# Reshaping an antibody against a SleB domain protein

Let's begin on the surface our antibody covers, a patch of helices, loops and a short stretch of strand on a bacterial cell wall hydrolase SleB domain-containing protein. It offers charged side chains, glycines with accessible backbone, and the rings of a phenylalanine and two histidines.

Here is the target: MTINYKSAPDIAARTAWGEARGEGAPGMQAVLNVVANRAAQPCWWGRSILSVCLKAEQFSCWNENDPNREKLLAVTEADPEFVTASSLAESLVAGTLADITGGADHYYSAFIAAPGWTIGRKPTAHIGHQLFYRLGPYGRALEASA

And here is the starting Fv: VH: QVQLQESGPGLVKPSETLSLTCTVSGFSVDNYYWHWVRQAPGKGLEWLGVIMLGGKTVYNTPFTSRLTISVDTSKNQFSLKLSSVTAADTAVYYCARDAGSGFDHWGQGTLVTVSS VL: EIVLTQSPDFQSVTPKEKVTITCRASQSVDDYLHWYQQKPDQSPKLLIKHASTLQSGIPSRFSGSGSGTDFTLTINSLEAEDAATYYCQQSYKGPMTFGQGTKLEIK

Structure prediction before any mutation:
Amino acid sequence: MTINYKSAPDIAARTAWGEARGEGAPGMQAVLNVVANRAAQPCWWGRSILSVCLKAEQFSCWNENDPNREKLLAVTEADPEFVTASSLAESLVAGTLADITGGADHYYSAFIAAPGWTIGRKPTAHIGHQLFYRLGPYGRALEASA
Amino acid sequence: QVQLQESGPGLVKPSETLSLTCTVSGFSVDNYYWHWVRQAPGKGLEWLGVIMLGGKTVYNTPFTSRLTISVDTSKNQFSLKLSSVTAADTAVYYCARDAGSGFDHWGQGTLVTVSS
Amino acid sequence: EIVLTQSPDFQSVTPKEKVTITCRASQSVDDYLHWYQQKPDQSPKLLIKHASTLQSGIPSRFSGSGSGTDFTLTINSLEAEDAATYYCQQSYKGPMTFGQGTKLEIK
């Protein structure tokens, strides 16, 4: 499999699919909204759609040991959820993807215990099984020190 | 046509392991969230657990030590194993698909009786 | 754990009448409350998702309302085929939980 790591639409599509293909179109859109919101406020998480998606340890589907990695490298338009992810990613790159997350730059699964960085904060959206938060570039560091 | 179908032994002896498989057609088991739910005779629905993208599982609290949910991508199946069963585990077992907005597809259910 | 309490447990009803079933959550689940119908000897069937959204293929006589802690399922003109047990279910926070069920039967 040959992945073009310079293709923003392809990398964004694979990121959305790998993170949220279980949530359908709204969930994949929400992940891409986080990517867009991070890219619009460059900091430690990256400066562009590509670098945000590929930032080490931020979207776990890209991690070397993650069970989703082989799947996301191999997935094609034969998968209907990847077709959806690709369409959403094209809208992201074109700047036409609506933000349904309330400007979120973080999220976590409602199936697991809430991370420490959620303490004292309200989610800006709950989409599928994921809770979305707008913390800003320094919000996690402040939460971790508290 | 999309279908979920449970299969496995209908009778399990006490202290043994209950083992069920859900065969999925029309969807990839690698997508979505896959749940097991059970219903004791004459009782309500009880959520057992979920397997999520990448194989991560979350189990309902009473089952954390006894329940294993797994996926077999090559067969498009996911499975349940419940160890150390008692008569209290007698129930109809359902598999279900979750695409983020409720359990929109269910198997037909299979009765498992725990009896010597 | 979020407890869902349905009311009533049982209701005997006449066809063509309006039926209302309630579900109360022990804490807010926002609109992450879903309704299922289970006919005798059948698997559950999703009726209403996210408190008020009708699932595809479900007749328009079914509707849902509410948010937070108080939710209602309404069957506007009951048909004989609606004799079933109805469950609410929250997906706001794990573990996922169901109400105890409301059984409707036809007089």

Numbering runs sequentially along each chain rather than by an antibody scheme, and I mark antibody residues as heavy or light. Every structure and effect on binding comes from a computational prediction, with nothing measured.

## Light p.Met96Asp

Against the target, this variant is predicted to perform worse than the running best, our starting design. Light Met96, in CDR-L3, rests against target Phe111, whereas aspartate hardly reaches it. A short, charged side chain is probably a poor partner for that hydrophobic ring.

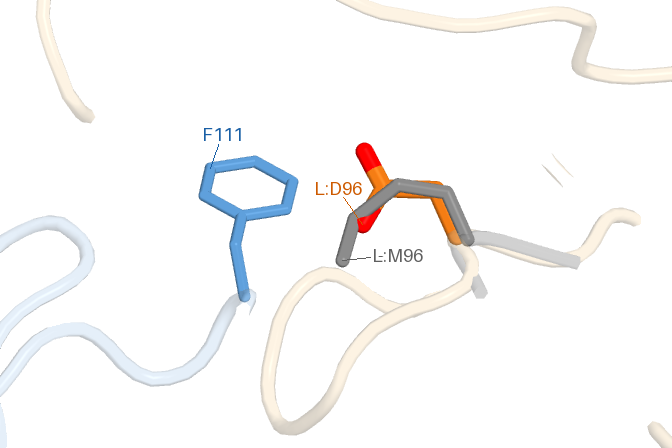
Light p.Met96Asp beside target Phe111, with the old side chain gray, the new one orange and the target blue. In every panel, a dashed line is a polar contact in that particular model; only those that persist from model to model count as bonds in the text.

## Heavy p.Asn31Gln

The short version: likely far worse binding. Heavy Asn31, in CDR-H1, hydrogen-bonds to target Arg21 and Asp79. Glutamine carries the same amide one carbon farther out and may overshoot them, but this variant yields no reliable structure to check.

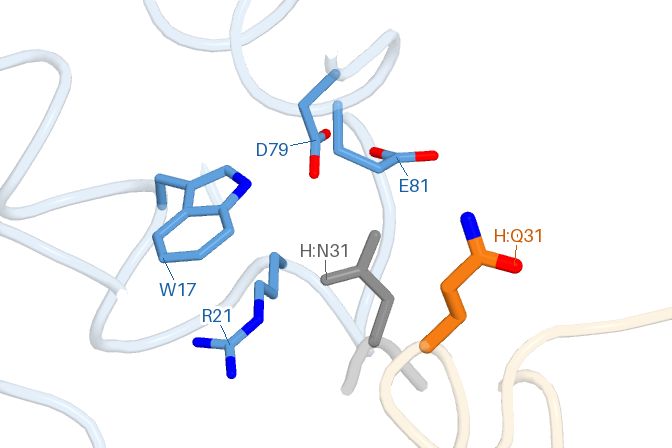
Heavy p.Asn31Gln with target Trp17, Arg21, Asp79 and Glu81.

## Heavy p.Tyr32Ile/p.Ala99Trp

Basically, this pair pushes predicted binding sharply downward. Heavy Tyr32 lies against target Gly22 and hydrogen-bonds to Glu81, while heavy Ala99, in CDR-H3, only grazes target Gly22 through Gly24. Isoleucine cannot supply that hydrogen bond, and tryptophan may fit awkwardly. With the resulting complex uncertain, we can't assign the blame.

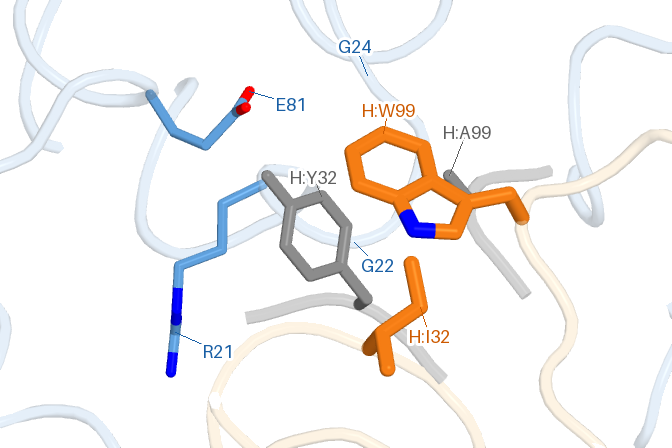
Heavy p.Tyr32Ile/p.Ala99Trp with target Arg21, Gly22, Gly24 and Glu81.

## Light p.Ser91Phe

I'd call this a predicted winner for binding the target. Light Ser91, in CDR-L3, scarcely meets target His129, but phenylalanine settles against it, plausibly because its ring fills space that serine leaves open. Heavy Asn31 also gains a backbone hydrogen bond with target Gly22. We carry this substitution forward.

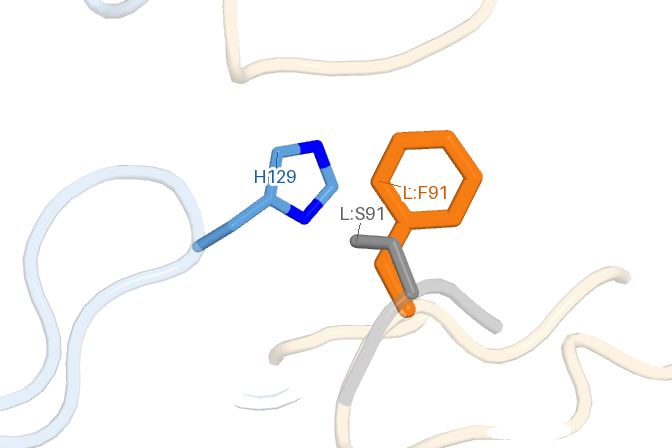
Light p.Ser91Phe beside target His129.

## Heavy p.Gly54Ile

Modelled binding deteriorates versus the running best. Heavy Gly54, in CDR-H2, hydrogen-bonds through its backbone to target Asn68, and isoleucine replaces that bond with simple packing. The polar partner may be better served by a backbone shape that glycine allows.

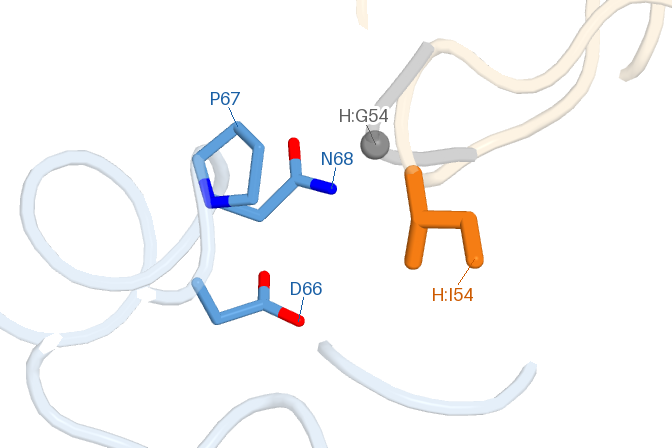
Heavy p.Gly54Ile with target Asp66, Pro67 and Asn68.

## Heavy p.Asp98Ile

A note on this substitution: expected binding goes down a long way. Heavy Asp98, in CDR-H3, both touches target His129 and hydrogen-bonds to it. Isoleucine keeps the touch but loses the bond, and other heavy residues lose packing against target Ala20, Glu23 and Glu81. I infer that the bond helps seat the neighboring loops.

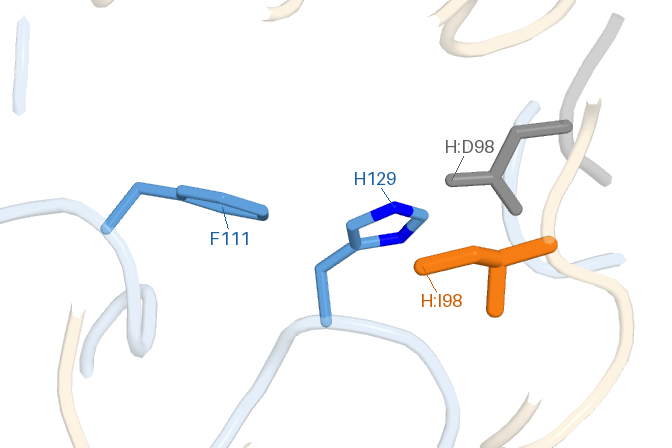
Heavy p.Asp98Ile with target Phe111 and His129.

## Heavy p.Leu53Phe/p.Val58Lys

This CDR-H2 variant is predicted to perform better than the running best. Where heavy Leu53 covers target Ala20 and Arg21, the broader phenylalanine spans Glu19 through Gly22. Heavy Lys58 leans on target Phe111, which valine only brushed, perhaps using its long hydrocarbon stem.

In exchange, the hydrogen bonds from heavy Asn31 to target Gly22 and heavy Gly54 to target Asn68 disappear, as does heavy His35's contact with target Phe111. We keep both substitutions without knowing how to divide the credit.

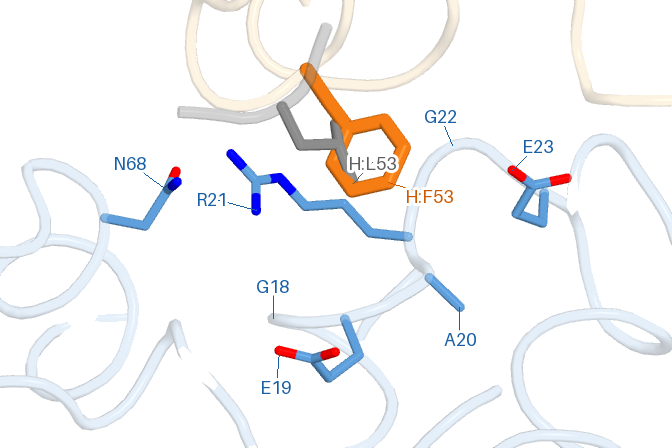
Heavy p.Leu53Phe with target Gly18 through Glu23 and Asn68.

## Heavy p.Phe53Gln / light p.Gly94Met

In short, likely worse binding. Heavy Gln53 retains only target Arg21 from the stretch the ring covered. Light Met94 reaches target Phe111 but gives up glycine's backbone hydrogen bond with target Ala110, and heavy Lys58 loses its hold on Phe111. Either substitution could be responsible.

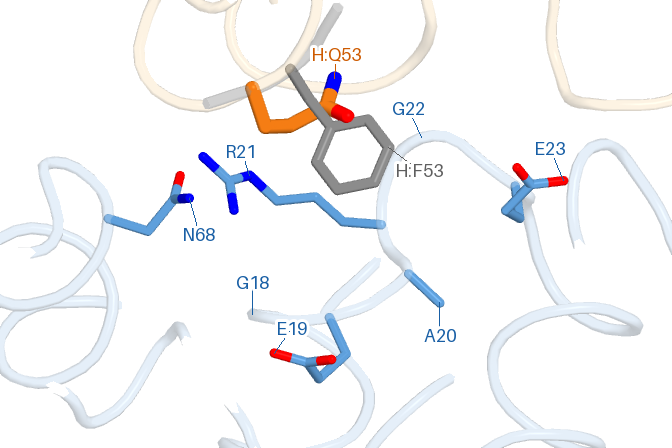
Heavy p.Phe53Gln with target Gly18 through Glu23 and Asn68.

## Heavy p.Phe53Leu/p.Asp98Ser

Essentially, these two drive computed binding steeply downward. No dependable structure emerges, so we can't inspect the new contacts. Leucine served at heavy 53 earlier, which makes me suspect that serine is too short to preserve heavy Asp98's bond to target His129. The pair doesn't isolate that effect, though.

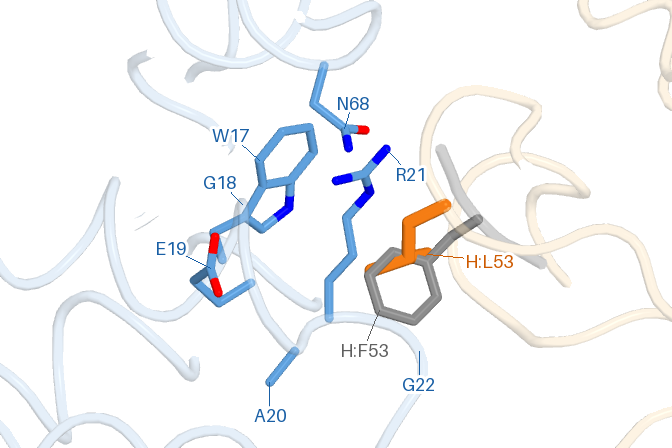
Heavy p.Phe53Leu with target Trp17 through Gly22 and Asn68.

## Heavy p.Val50Trp

I'd call this one about neutral for predicted binding. Valine and tryptophan both contact target Phe111 from CDR-H2. Backbone hydrogen bonds appear between CDR-H3 and target Gly22 and Gly24, while heavy Met52 leaves target Phe111. Gains and losses may cancel, and valine stays.

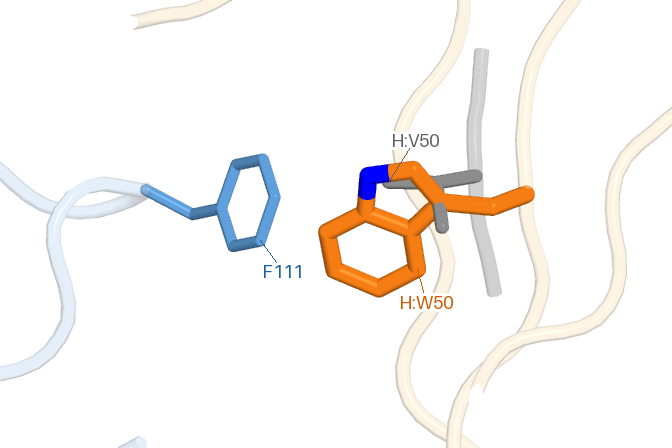
Heavy p.Val50Trp beside target Phe111.

## Heavy p.Tyr33Thr

Here modelled binding weakens versus the running best. Heavy Tyr33, in CDR-H1, nestles among target Gly22, Glu23, Phe111 and His129, and hydrogen-bonds to Glu23. Threonine makes no lasting contact, apparently lacking the reach to bridge those parts of the surface.

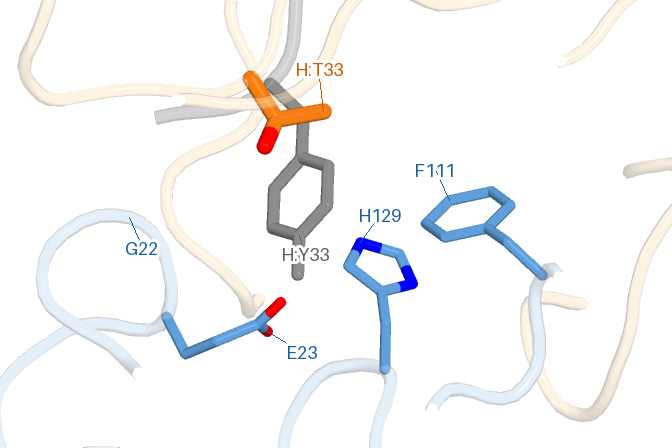
Heavy p.Tyr33Thr with target Gly22, Glu23, Phe111 and His129.

## Heavy p.Met52Asp

For this substitution, note that expected binding stays roughly put. Heavy Met52, in CDR-H2, touches target Phe111, while aspartate finds no stable partner. A new hydrogen bond from the backbone of heavy Phe53 to target Arg21 may compensate, or the methionine contact may matter little. We retain methionine.

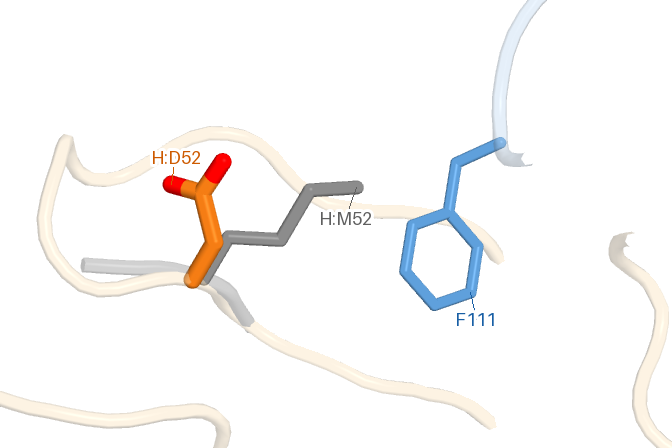
Heavy p.Met52Asp beside target Phe111.

## Heavy p.Gly100His

Against the target, this variant is predicted to do worse than the running best. Heavy Gly100, in CDR-H3, merely skims the surface. Histidine presses on target Glu23 and hydrogen-bonds to its backbone, but heavy Asn31 loses its bond to target Asp79, and heavy Tyr32 its packing against target Gly22 and Glu81. The added bulk seems to displace CDR-H1.

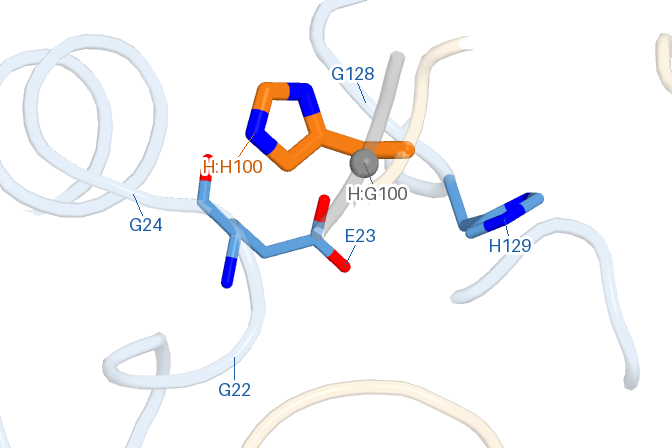
Heavy p.Gly100His with target Gly22 through Gly24, Gly128 and His129.

## Heavy p.Ala99Tyr

The short version: likely far better binding. Where heavy Ala99 made only glancing contact, tyrosine lies along target Gly22, Glu23 and Gly24 and reaches Glu81. It hydrogen-bonds to that glutamate and, backbone to backbone, with Gly24.

Heavy Asn31 and Gly100 also gain backbone bonds with target Gly22, although heavy Tyr32 stops packing there. A flat ring with a polar tip plausibly suits exposed glycines next to a carboxylate. We keep it.

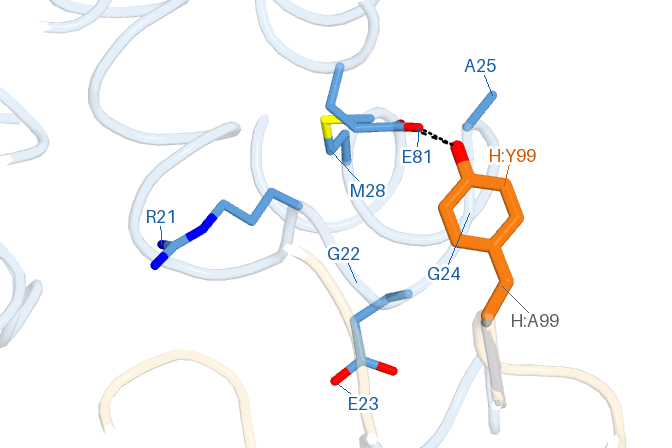
Heavy p.Ala99Tyr with target Arg21 through Ala25, Met28 and Glu81.

## Heavy p.Leu53Phe/p.Val58Lys/p.Ala99Tyr with light p.Ser91Phe

Together these give our best design, with a confidently modelled interface and predicted binding far better than at the start.

Here is its sequence: VH: QVQLQESGPGLVKPSETLSLTCTVSGFSVDNYYWHWVRQAPGKGLEWLGVIMFGGKTKYNTPFTSRLTISVDTSKNQFSLKLSSVTAADTAVYYCARDYGSGFDHWGQGTLVTVSS VL: EIVLTQSPDFQSVTPKEKVTITCRASQSVDDYLHWYQQKPDQSPKLLIKHASTLQSGIPSRFSGSGSGTDFTLTINSLEAEDAATYYCQQFYKGPMTFGQGTKLEIK

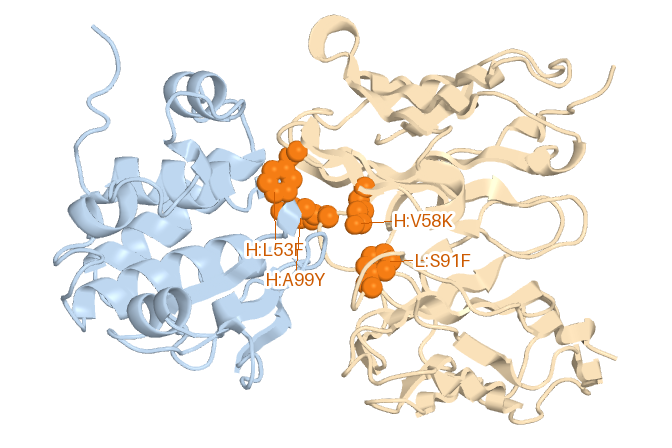
The whole final complex, with the target pale blue, the antibody pale orange and the substituted side chains as orange spheres.

So what does this target want? The predictions favor aromatic rings along target Glu19 through Gly24: tyrosines at heavy 33 and 99 that also hydrogen-bond to glutamates, and phenylalanine at heavy 53, whose gain comes jointly with heavy Lys58. They favor heavy Asp98 and light Phe91 at target His129, heavy Asn31 at target Arg21 and Asp79, and a hydrophobic side chain like light Met96 at target Phe111. Heavy 50 and 52 look more forgiving.

They argue against bulk at heavy Gly54 or Gly100, a short acidic side chain at light 96, lengthening heavy Asn31, and stripping the hydrogen-bonding groups from heavy Tyr33 or Asp98.